The starting design is a nanobody that finds no reliable resting place on its target, an HTH cro/C1-type domain-containing protein from Alphaproteobacteria. Every structure and binding outcome here comes from computation, with nothing measured.

The target: MADLPDDWDDAPEFDATNSADPDAAGMLKVSRAVLGLTQQRLADLMDIPLATLRNWEQRRTVPDDAARTLITLLFRHPREVAAMLETDRAA

The starting nanobody: QVQLVESGGGLVQAGGSLRLSCAASGFSTKSGWEHWYRQAPGKEREWVAAILFHPFYAHYADSVKGRFTISRDNAKNTVYLQMNSLKPEDTAVYYCNVERARWGAPNVVYWGQGTQVTVSS

Computed backbone of the complex, before any changes:
């Protein structure tokens, strides 16, 4: 009958006035998948506690602006950002 | 009824190409996260590729980067995985997965039934 609810019309209109970046949990999950990392290894790479990363991915807490910026960069350029973070640690 | 249906799998010789499709019915996947995974016999399920349509991003596992291309046809509500230069190690059941974001609620996750890809040497 109503197999697709009306509120699932996927056009929340995203334009310059109401556009938002993807949710942080989704960005983190995709970034980990690209890099082949566990939550622990990604938390180590980002220099944050594992519990913090798990809370963000589970949507229990919301990253602050600085953390969201790093998450967005990591999502957009995962191998490059990870390489930079790995290089700094090794140096 | 909400469903994801994969198609396009089959038997192909090494070096060949296949195009997998993942058609969604009962909902639109336009504003969600769309993934392909694969699982070979006796192996853990492996992430292959992801697409976010708006804003557009596509990401690939290292093992398939440069050979596979993920894309989407909004009019058909269908995600594709174009697989070129296939190798025997690409042999697996391929699953599509859609994670749809919701306002003020947890994301909703859907899986397809899988389609077999077999690459002979």
């Amino acid at each position: 009958m109503a197999d697709l609810p009306d509120d699932w019309d996927d056009a929340p209109e995203f334009d310059a006035t109401n556009s938002a970046d993807p949710d942080a949990a989704g960005m983190l999950k995709v970034s980990r998948a690209v890099l082949g990392l566990t939550q622990q290894r990604l938390a180590d790479l980002m220099d944050i506690p594992l519990a913090t990363l798990r809370n963000w991915e589970q949507r229990r807490t919301v990253p602050d602006d600085a953390a969201r910026t790093l998450i967005t960069l990591l999502f957009r350029h995962p191998r490059e950002v990870a390489a930079m973070l790995e290089t700094d640690r090794a140096a | 009824q909400v469903q994801l249906v994969e198609s396009g799998g089959g038997l192909v010789q090494a070096g060949g190409s296949l195009r997998l499709s993942c058609a969604a019915s009962g909902f639109s996947t336009k504003s969600g996260w769309e993934h392909w995974y694969r699982q070979a016999p006796g192996k853990e399920r492996e992430w292959v590729a992801a697409i976010l349509f708006h804003p557009f991003y596509a990401h690939y596992a290292d093992s398939v980067k440069g050979r596979f291309t993920i894309s989407r046809d909004n009019a058909k509500n269908t995600v594709y995985l174009q697989m070129n230069s296939l190798k025997p190690e690409d042999t697996a059941v391929y699953y599509c997965n859609v994670e749809r974001a919701r306002w003020g609620a947890p994301n909703v996750v859907y899986w397809g039934q899988g389609t077999q890809v077999t690459v002979s040497s």

Residues are numbered sequentially along each chain, without an antibody numbering scheme. Swaps are always in the binder, whose main binding loops are CDR1, CDR2 and CDR3.

What happens with P55→W and Y57→W in CDR2 and E99→D in CDR3, where no contacts can yet be assigned? The mutant comes out ahead in the prediction and becomes the running best. W57 rests against target F75 and R76, W55 grazes F14 and D15, and D99 forms salt bridges with target K29 and R59. Broad rings and a well-placed negative charge may together settle the binder, though their shares cannot be separated.

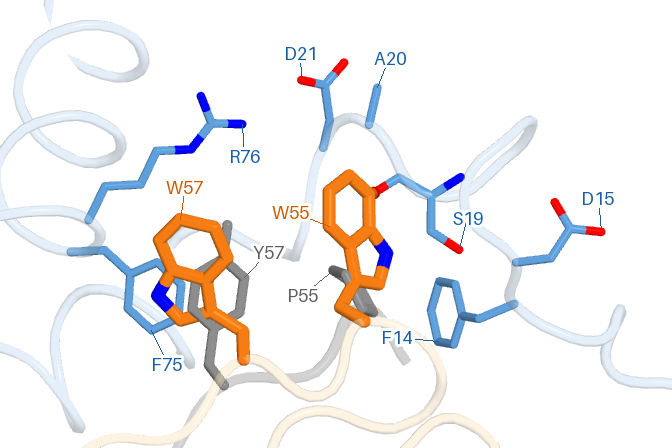
Y57→W and P55→W near target F14, D15, F75 and R76, with old side chains gray, new ones orange and target residues blue. Here and below, any dashes link polar atoms that lie close in one sampled model; a bond that most other predictions lack is treated as absent in the text.

How about W33→L in CDR1 with W103→E in CDR3? W33 lies against target P22, G26, M27, V30 and F75 and hydrogen-bonds to D23, while W103 has no lasting contact. The pair is expected to hurt and is dropped. The binder can no longer be placed reliably, perhaps because leucine covers too little of that largely nonpolar patch, although the added charge could also matter.

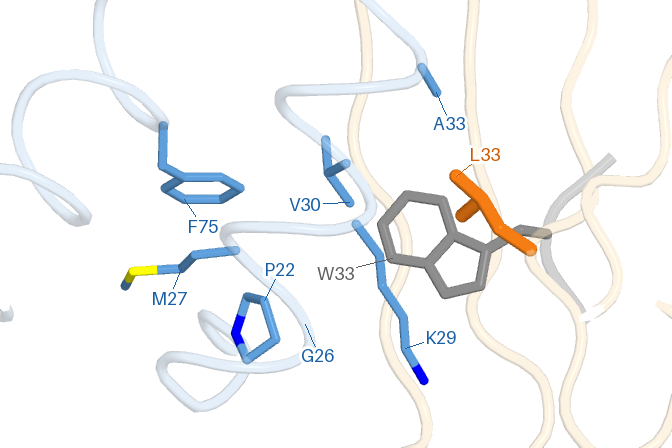
W33→L beside target P22, G26, M27, V30 and F75.

Does S28→T matter, at a CDR1 serine that just brushes target D9? The prediction is essentially unchanged, and the running best stays. T28 makes no persistent contact, so its extra methyl group probably has little to act on.

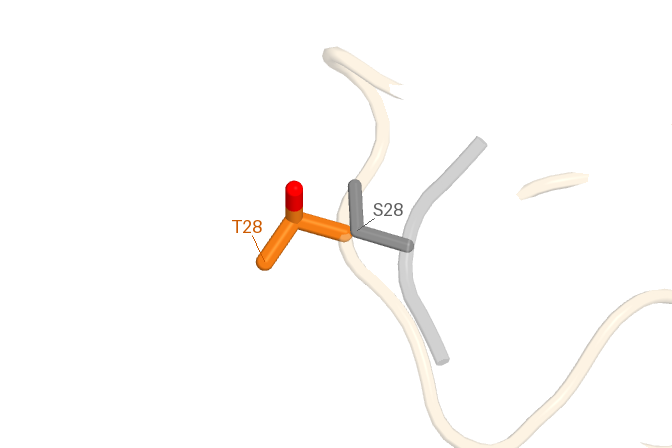
S28→T, with the old binder overlaid on the new pose and no target residue near enough to draw.

What if W33→F comes with W57→S? W33 holds the target patch around V30, and W57 leans on target F75 and R76. This mutant outperforms in silico and is the new running best. F33 keeps the nonpolar contacts without the hydrogen bond to D23, and S57 still touches F75. As the binder repositions, its L52 reaches F75 and W55 reaches P22 and T72, while its H59 loses P78 and a hydrogen bond to the F75 backbone. Smaller side chains may let CDR2 seat better.

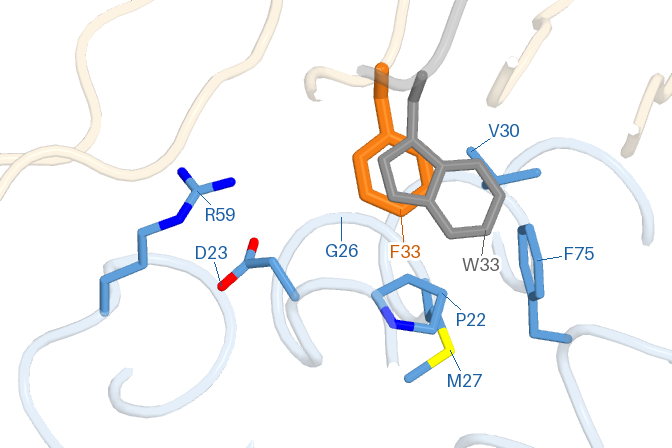
W33→F among target P22, D23, G26, M27, V30 and F75.

Where do F33→L and R100→Y lead? F33 covers the target patch around V30, and R100 in CDR3 makes a salt bridge with target D9. The calculation strongly disfavors the mutant, which is set aside. No dependable pose remains. Giving up a ring and a charge pair together may be too much, but either swap could dominate.

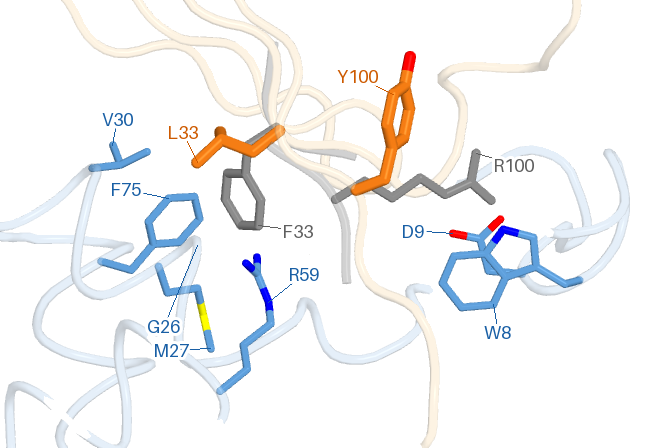
F33→L and R100→Y, overlaid on the earlier pose, near target W8, D9, V30 and F75.

How does CDR3 take D99→K, N107→Q and Y110→A? D99 pairs with target K29 and R59, N107 hydrogen-bonds to both and touches Q58, and Y110 has no regular partner. The mutant comes out far behind in the prediction and is discarded. Its placement is uncertain. Repulsion is a likely cause, since lysine would face positive target side chains, though the other swaps may contribute.

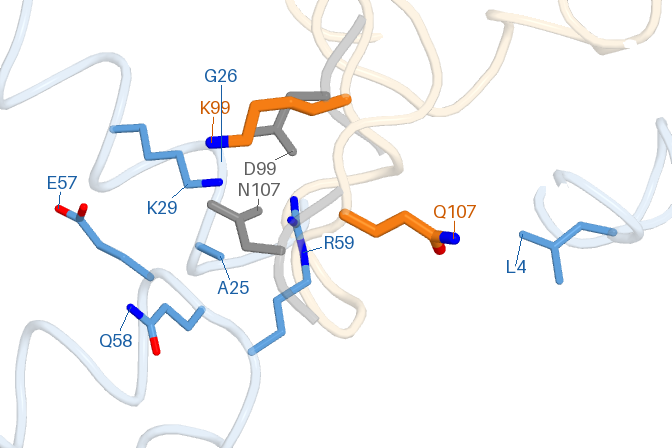
D99→K and N107→Q, overlaid on the earlier pose, near target K29, E57, Q58 and R59.

What follows from S31→N in CDR1 with W55→S? S31 has no stable contact, whereas W55 spreads across target P22, T72, F75 and R76. These swaps are computed to be very unfavorable, and neither is kept. The model offers no convincing arrangement. Serine cannot span the surface that tryptophan covers, which makes it the likelier culprit.

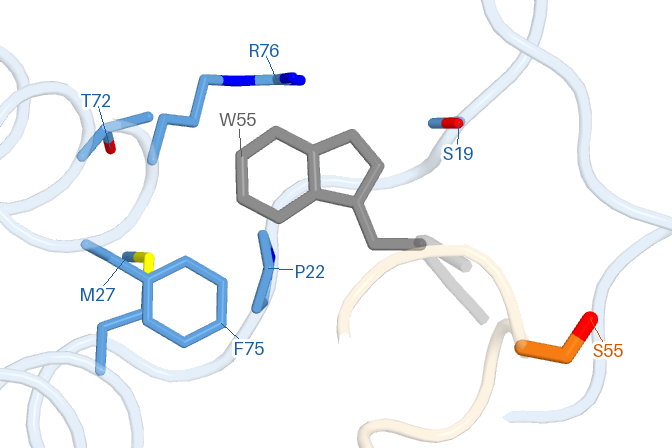
W55→S, overlaid on the earlier pose, beside target P22, T72, F75 and R76.

And F33→L alone, replacing the ring that meets target P22, G26, M27, V30 and F75? It underperforms in silico, so F33 stays. Leucine keeps G26, V30 and F75 but misses P22 and M27. In the adjusted pose, binder H59 regains its contacts with the F75 backbone and P78, while binder N107 loses Q58 and its hydrogen bond to K29 and settles against target R59. Being nonpolar is apparently not enough here, and the reach of a flat ring seems to count.

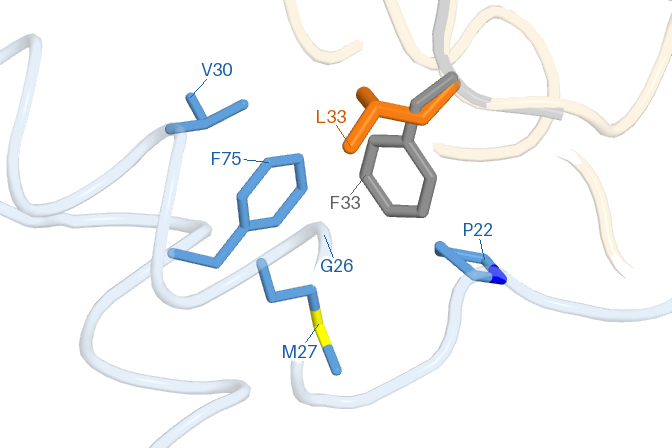
F33→L, with the old binder overlaid on the new pose, among target P22, G26, M27, V30 and F75.

What about S28→T with R100→M? S28 now has no consistent contact, and R100 is paired with target D9. The combination is disfavored by the calculation and goes no further. M100 exchanges the salt bridge for contact with target W8, which T28 also grazes. The binder moves, with its V2, F27 and R102 meeting target L4, W8 and P5, but its A50, L52 and W55 losing V30, F75 and T72. Since S28→T was neutral earlier, methionine is the likelier cause, perhaps by drawing the binder off its central patch.

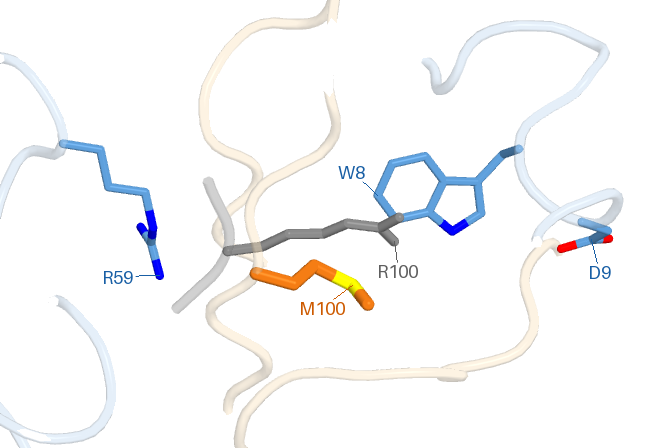
R100→M near target W8, D9 and R59.

What do aromatic rings do in L52→F and R102→Y? L52 in CDR2 touches target P22 and F75, while R102 in CDR3 has no settled contact. The swaps are expected to help, and both enter the running best. F52 lies against D21 and P22, and Y102 meets target W8 and D10, hydrogen-bonding to the latter. With the accompanying movement, binder H59 recovers its hydrogen bond to the F75 backbone and binder N107 loses its bond to K29. Either ring could supply the gain by covering more surface.

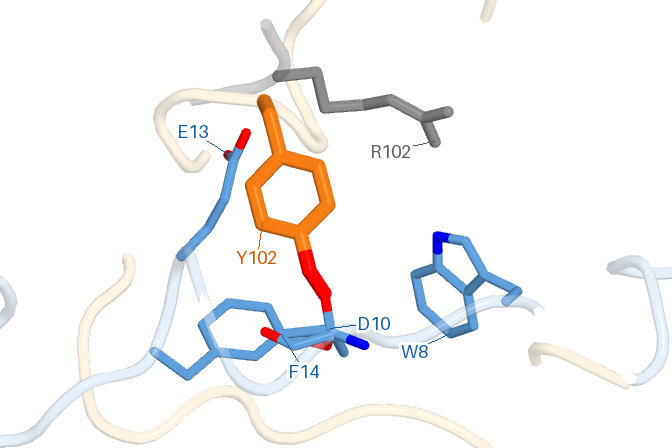
R102→Y, with the old binder overlaid on the new pose, near target W8, D10, E13 and F14.

How does CDR2 respond to H54→V and W55→F? H54 touches target A20, and W55 now hydrogen-bonds to D21 as well as contacting P22, T72, F75 and R76. The mutant comes out behind in the prediction and is not adopted. V54 has no lasting partner, and F55 keeps the other contacts but loses D21. Binder F52 also slides from D21 toward F75. Phenylalanine lacks tryptophan's ring NH, so the missing hydrogen bond may explain part of the result, alongside the lost A20 contact.

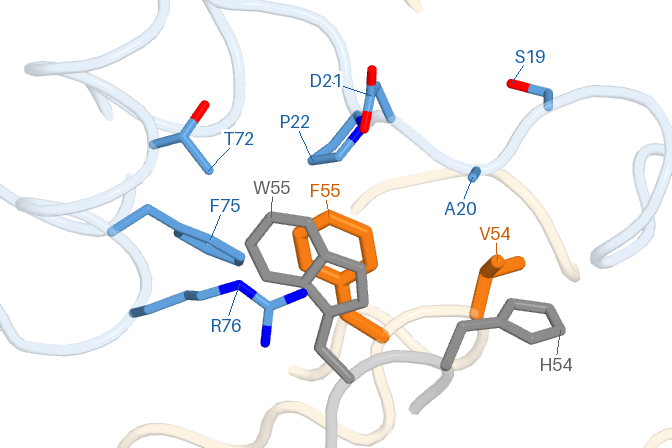
W55→F and H54→V near target A20, D21, P22, T72, F75 and R76.

What comes of F52→P with R100→Y? F52 sits against target D21 and P22, and R100 by now only skims target R59. The pair is computed to be unfavorable, leaving the running best as it is. P52 retains only P22, and Y100 meets target W8. The binder resettles, bringing its V2 to W8 and its P106 backbone into a hydrogen bond with R59. Proline may cover too little or constrain CDR2, though tyrosine could share the blame.

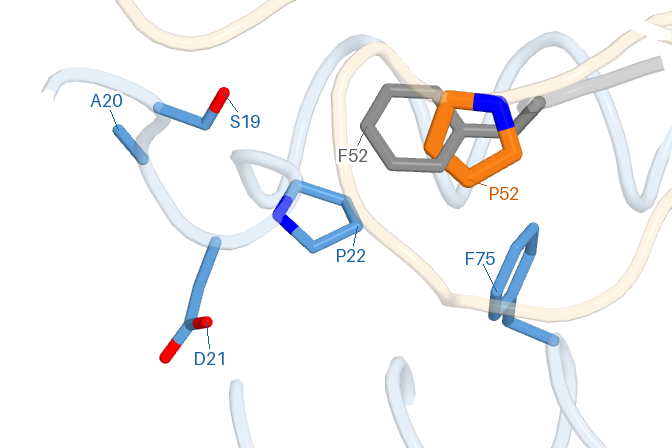
F52→P near target A20, D21, P22 and F75.

Can K30→S make a difference, at a CDR1 lysine with no sustained target contact? The calculation favors it, and S30 joins the running best. Serine has no steady partner either, but the binder reorients so that its F27 meets target P12 and its P106 backbone hydrogen-bonds to target R59. Contacts at position 30 do not explain the gain, which may come indirectly through loop shape or charge.

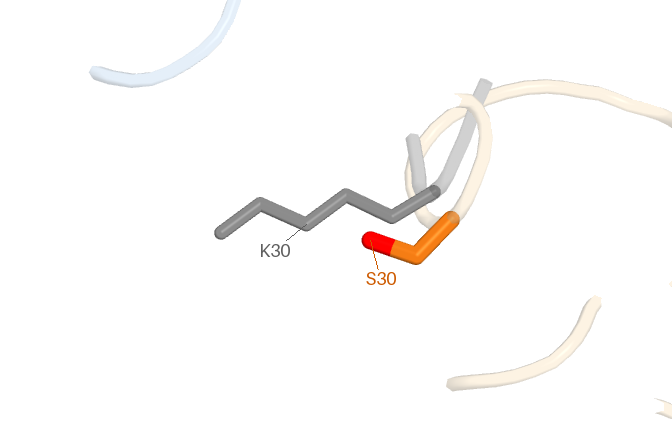
K30→S, with no target residue near enough to draw.

What if the charges are rearranged through D99→R and N107→E? D99 bridges to target K29 and R59, while N107 now only brushes those residues, E57 and Q58. The mutant underperforms badly in silico and is dropped. It has no trustworthy pose. Arginine at 99 probably meets the same repulsion proposed for lysine, and glutamate at 107, close to target E57, evidently does not compensate.

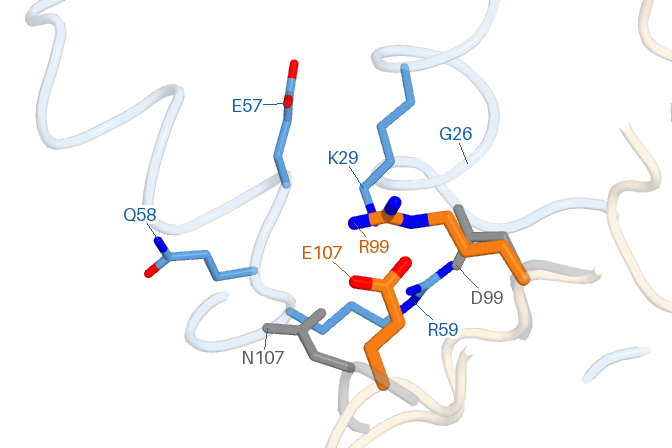
D99→R and N107→E, overlaid on the earlier pose, near target K29, E57, Q58 and R59.

How do F27→D, F33→L and H59→D fare together? F27 touches target P12 and F33 covers the patch around V30. Binder H59, in CDR2, contacts target V30, V34, F75 and P78 and hydrogen-bonds to the F75 backbone. The swaps are expected to hurt greatly, and none survives. The binding position becomes uncertain. Leucine alone cost less in an earlier design, so placing aspartates against nonpolar surfaces probably adds to the damage.

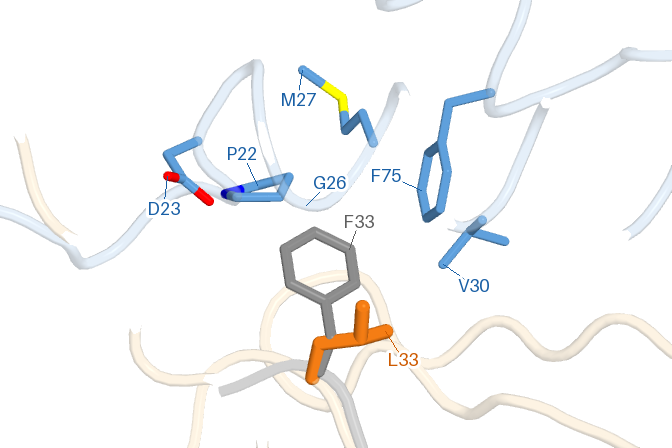
F33→L, overlaid on the earlier pose, beside target P22, G26, M27, V30 and F75.

What is the effect of S31→T, Y102→P and N107→F? S31 grazes target S19, Y102 now rests on target D15, and N107 lightly touches the area around target K29 and R59. This mutant is disfavored by the calculation and is passed over. T31 reaches target F14, but P102 and F107 hold no contacts. Binder F27 loses P12, and P106 loses its hydrogen bond to R59. An altered CDR3 shape may cost more than threonine adds.

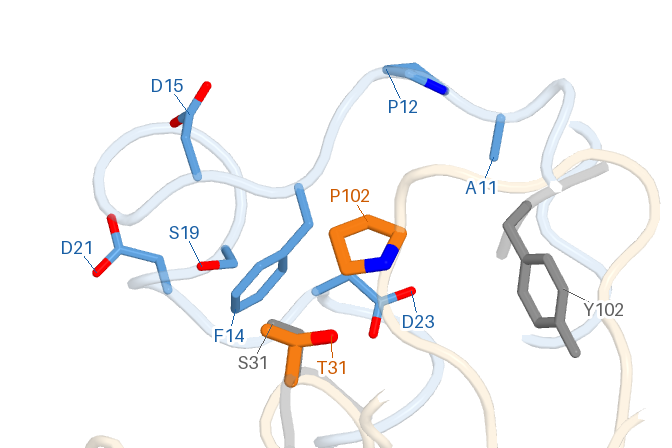
S31→T and Y102→P near target P12, F14, D15 and S19.

Can leucines stand in for rings, with F33→L and W55→L? F33 occupies the target patch around V30, while W55 hydrogen-bonds to target D21 and stretches from P22 to R76. The mutant falls far behind in the prediction, so both rings stay. The model cannot place it with confidence. Both leucines offer less surface and L55 cannot donate the side-chain hydrogen bond, which probably weakens neighboring anchors at once.

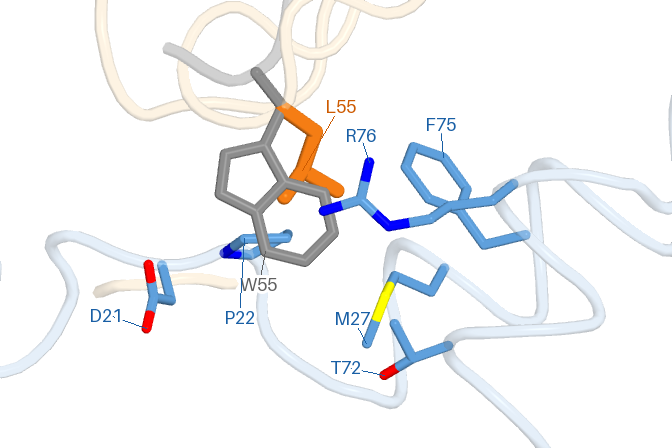
W55→L, overlaid on the earlier pose, beside target D21, P22, T72, F75 and R76.

What do the smaller side chains of S31→A, F33→S and D99→S bring? S31 skims target S19, F33 covers the nonpolar patch, and D99 pairs with target K29 and R59. The set is computed to be highly unfavorable and is not retained. No clear pose emerges. Removing both the central ring and the negative charge is the likely reason, though their separate costs are unknown.

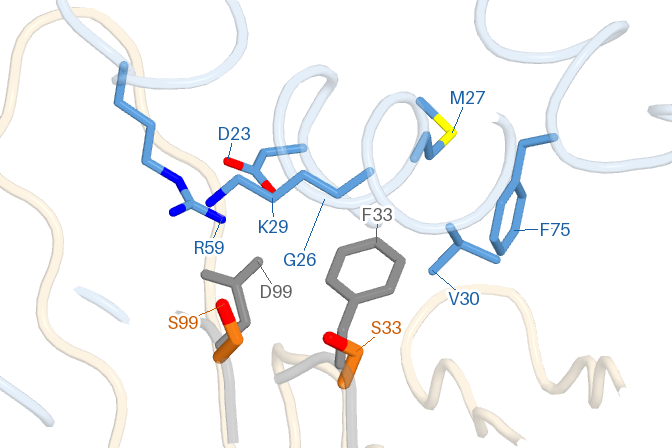
F33→S and D99→S, overlaid on the earlier pose, near target M27, K29, V30, R59 and F75.

The best design overall is the K30→S mutant, which relative to the start also carries W33→F, L52→F, P55→W, Y57→S, E99→D and R102→Y. It comes out far ahead of the start in the prediction, with a confidently modelled interface.

Its sequence: QVQLVESGGGLVQAGGSLRLSCAASGFSTSSGFEHWYRQAPGKEREWVAAIFFHWFSAHYADSVKGRFTISRDNAKNTVYLQMNSLKPEDTAVYYCNVDRAYWGAPNVVYWGQGTQVTVSS

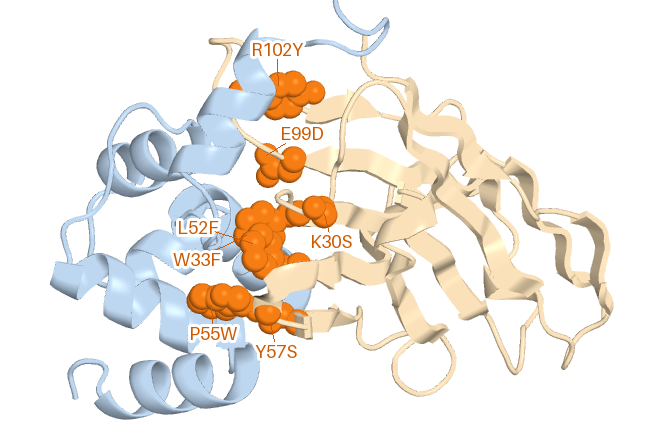
The whole final complex, with the target pale blue, the binder pale orange and side chains that differ from the start as orange spheres.

What, then, does this target want? The predictions favor aromatic cover for the surface formed by its P22, G26, M27, V30 and F75. Binder F33 sits at the center, F52 meets target D21 and P22, and W55 reaches T72, F75 and R76 while donating a hydrogen bond to D21. They also favor aspartate at binder position 99, facing target K29 and R59, although that position was never changed alone.

Around this core, binder H59 contacts nonpolar target residues and the F75 backbone, Y102 meets target D15, F27 meets P12, and P106 hydrogen-bonds through its backbone to R59. Small serines suit positions 30 and 57. The framework contributes too, though untested, with W47 against target A33 and V34, and Y60 and D62 engaging target R79 despite the like charge of binder K65 nearby.

The calculations argue against replacing the ring at 33 with leucine. With less certainty, because those swaps came in groups, they disfavor smaller side chains at 55, a positive or neutral residue at 99, aspartates at 27 and 59, and prolines at 52 and 102.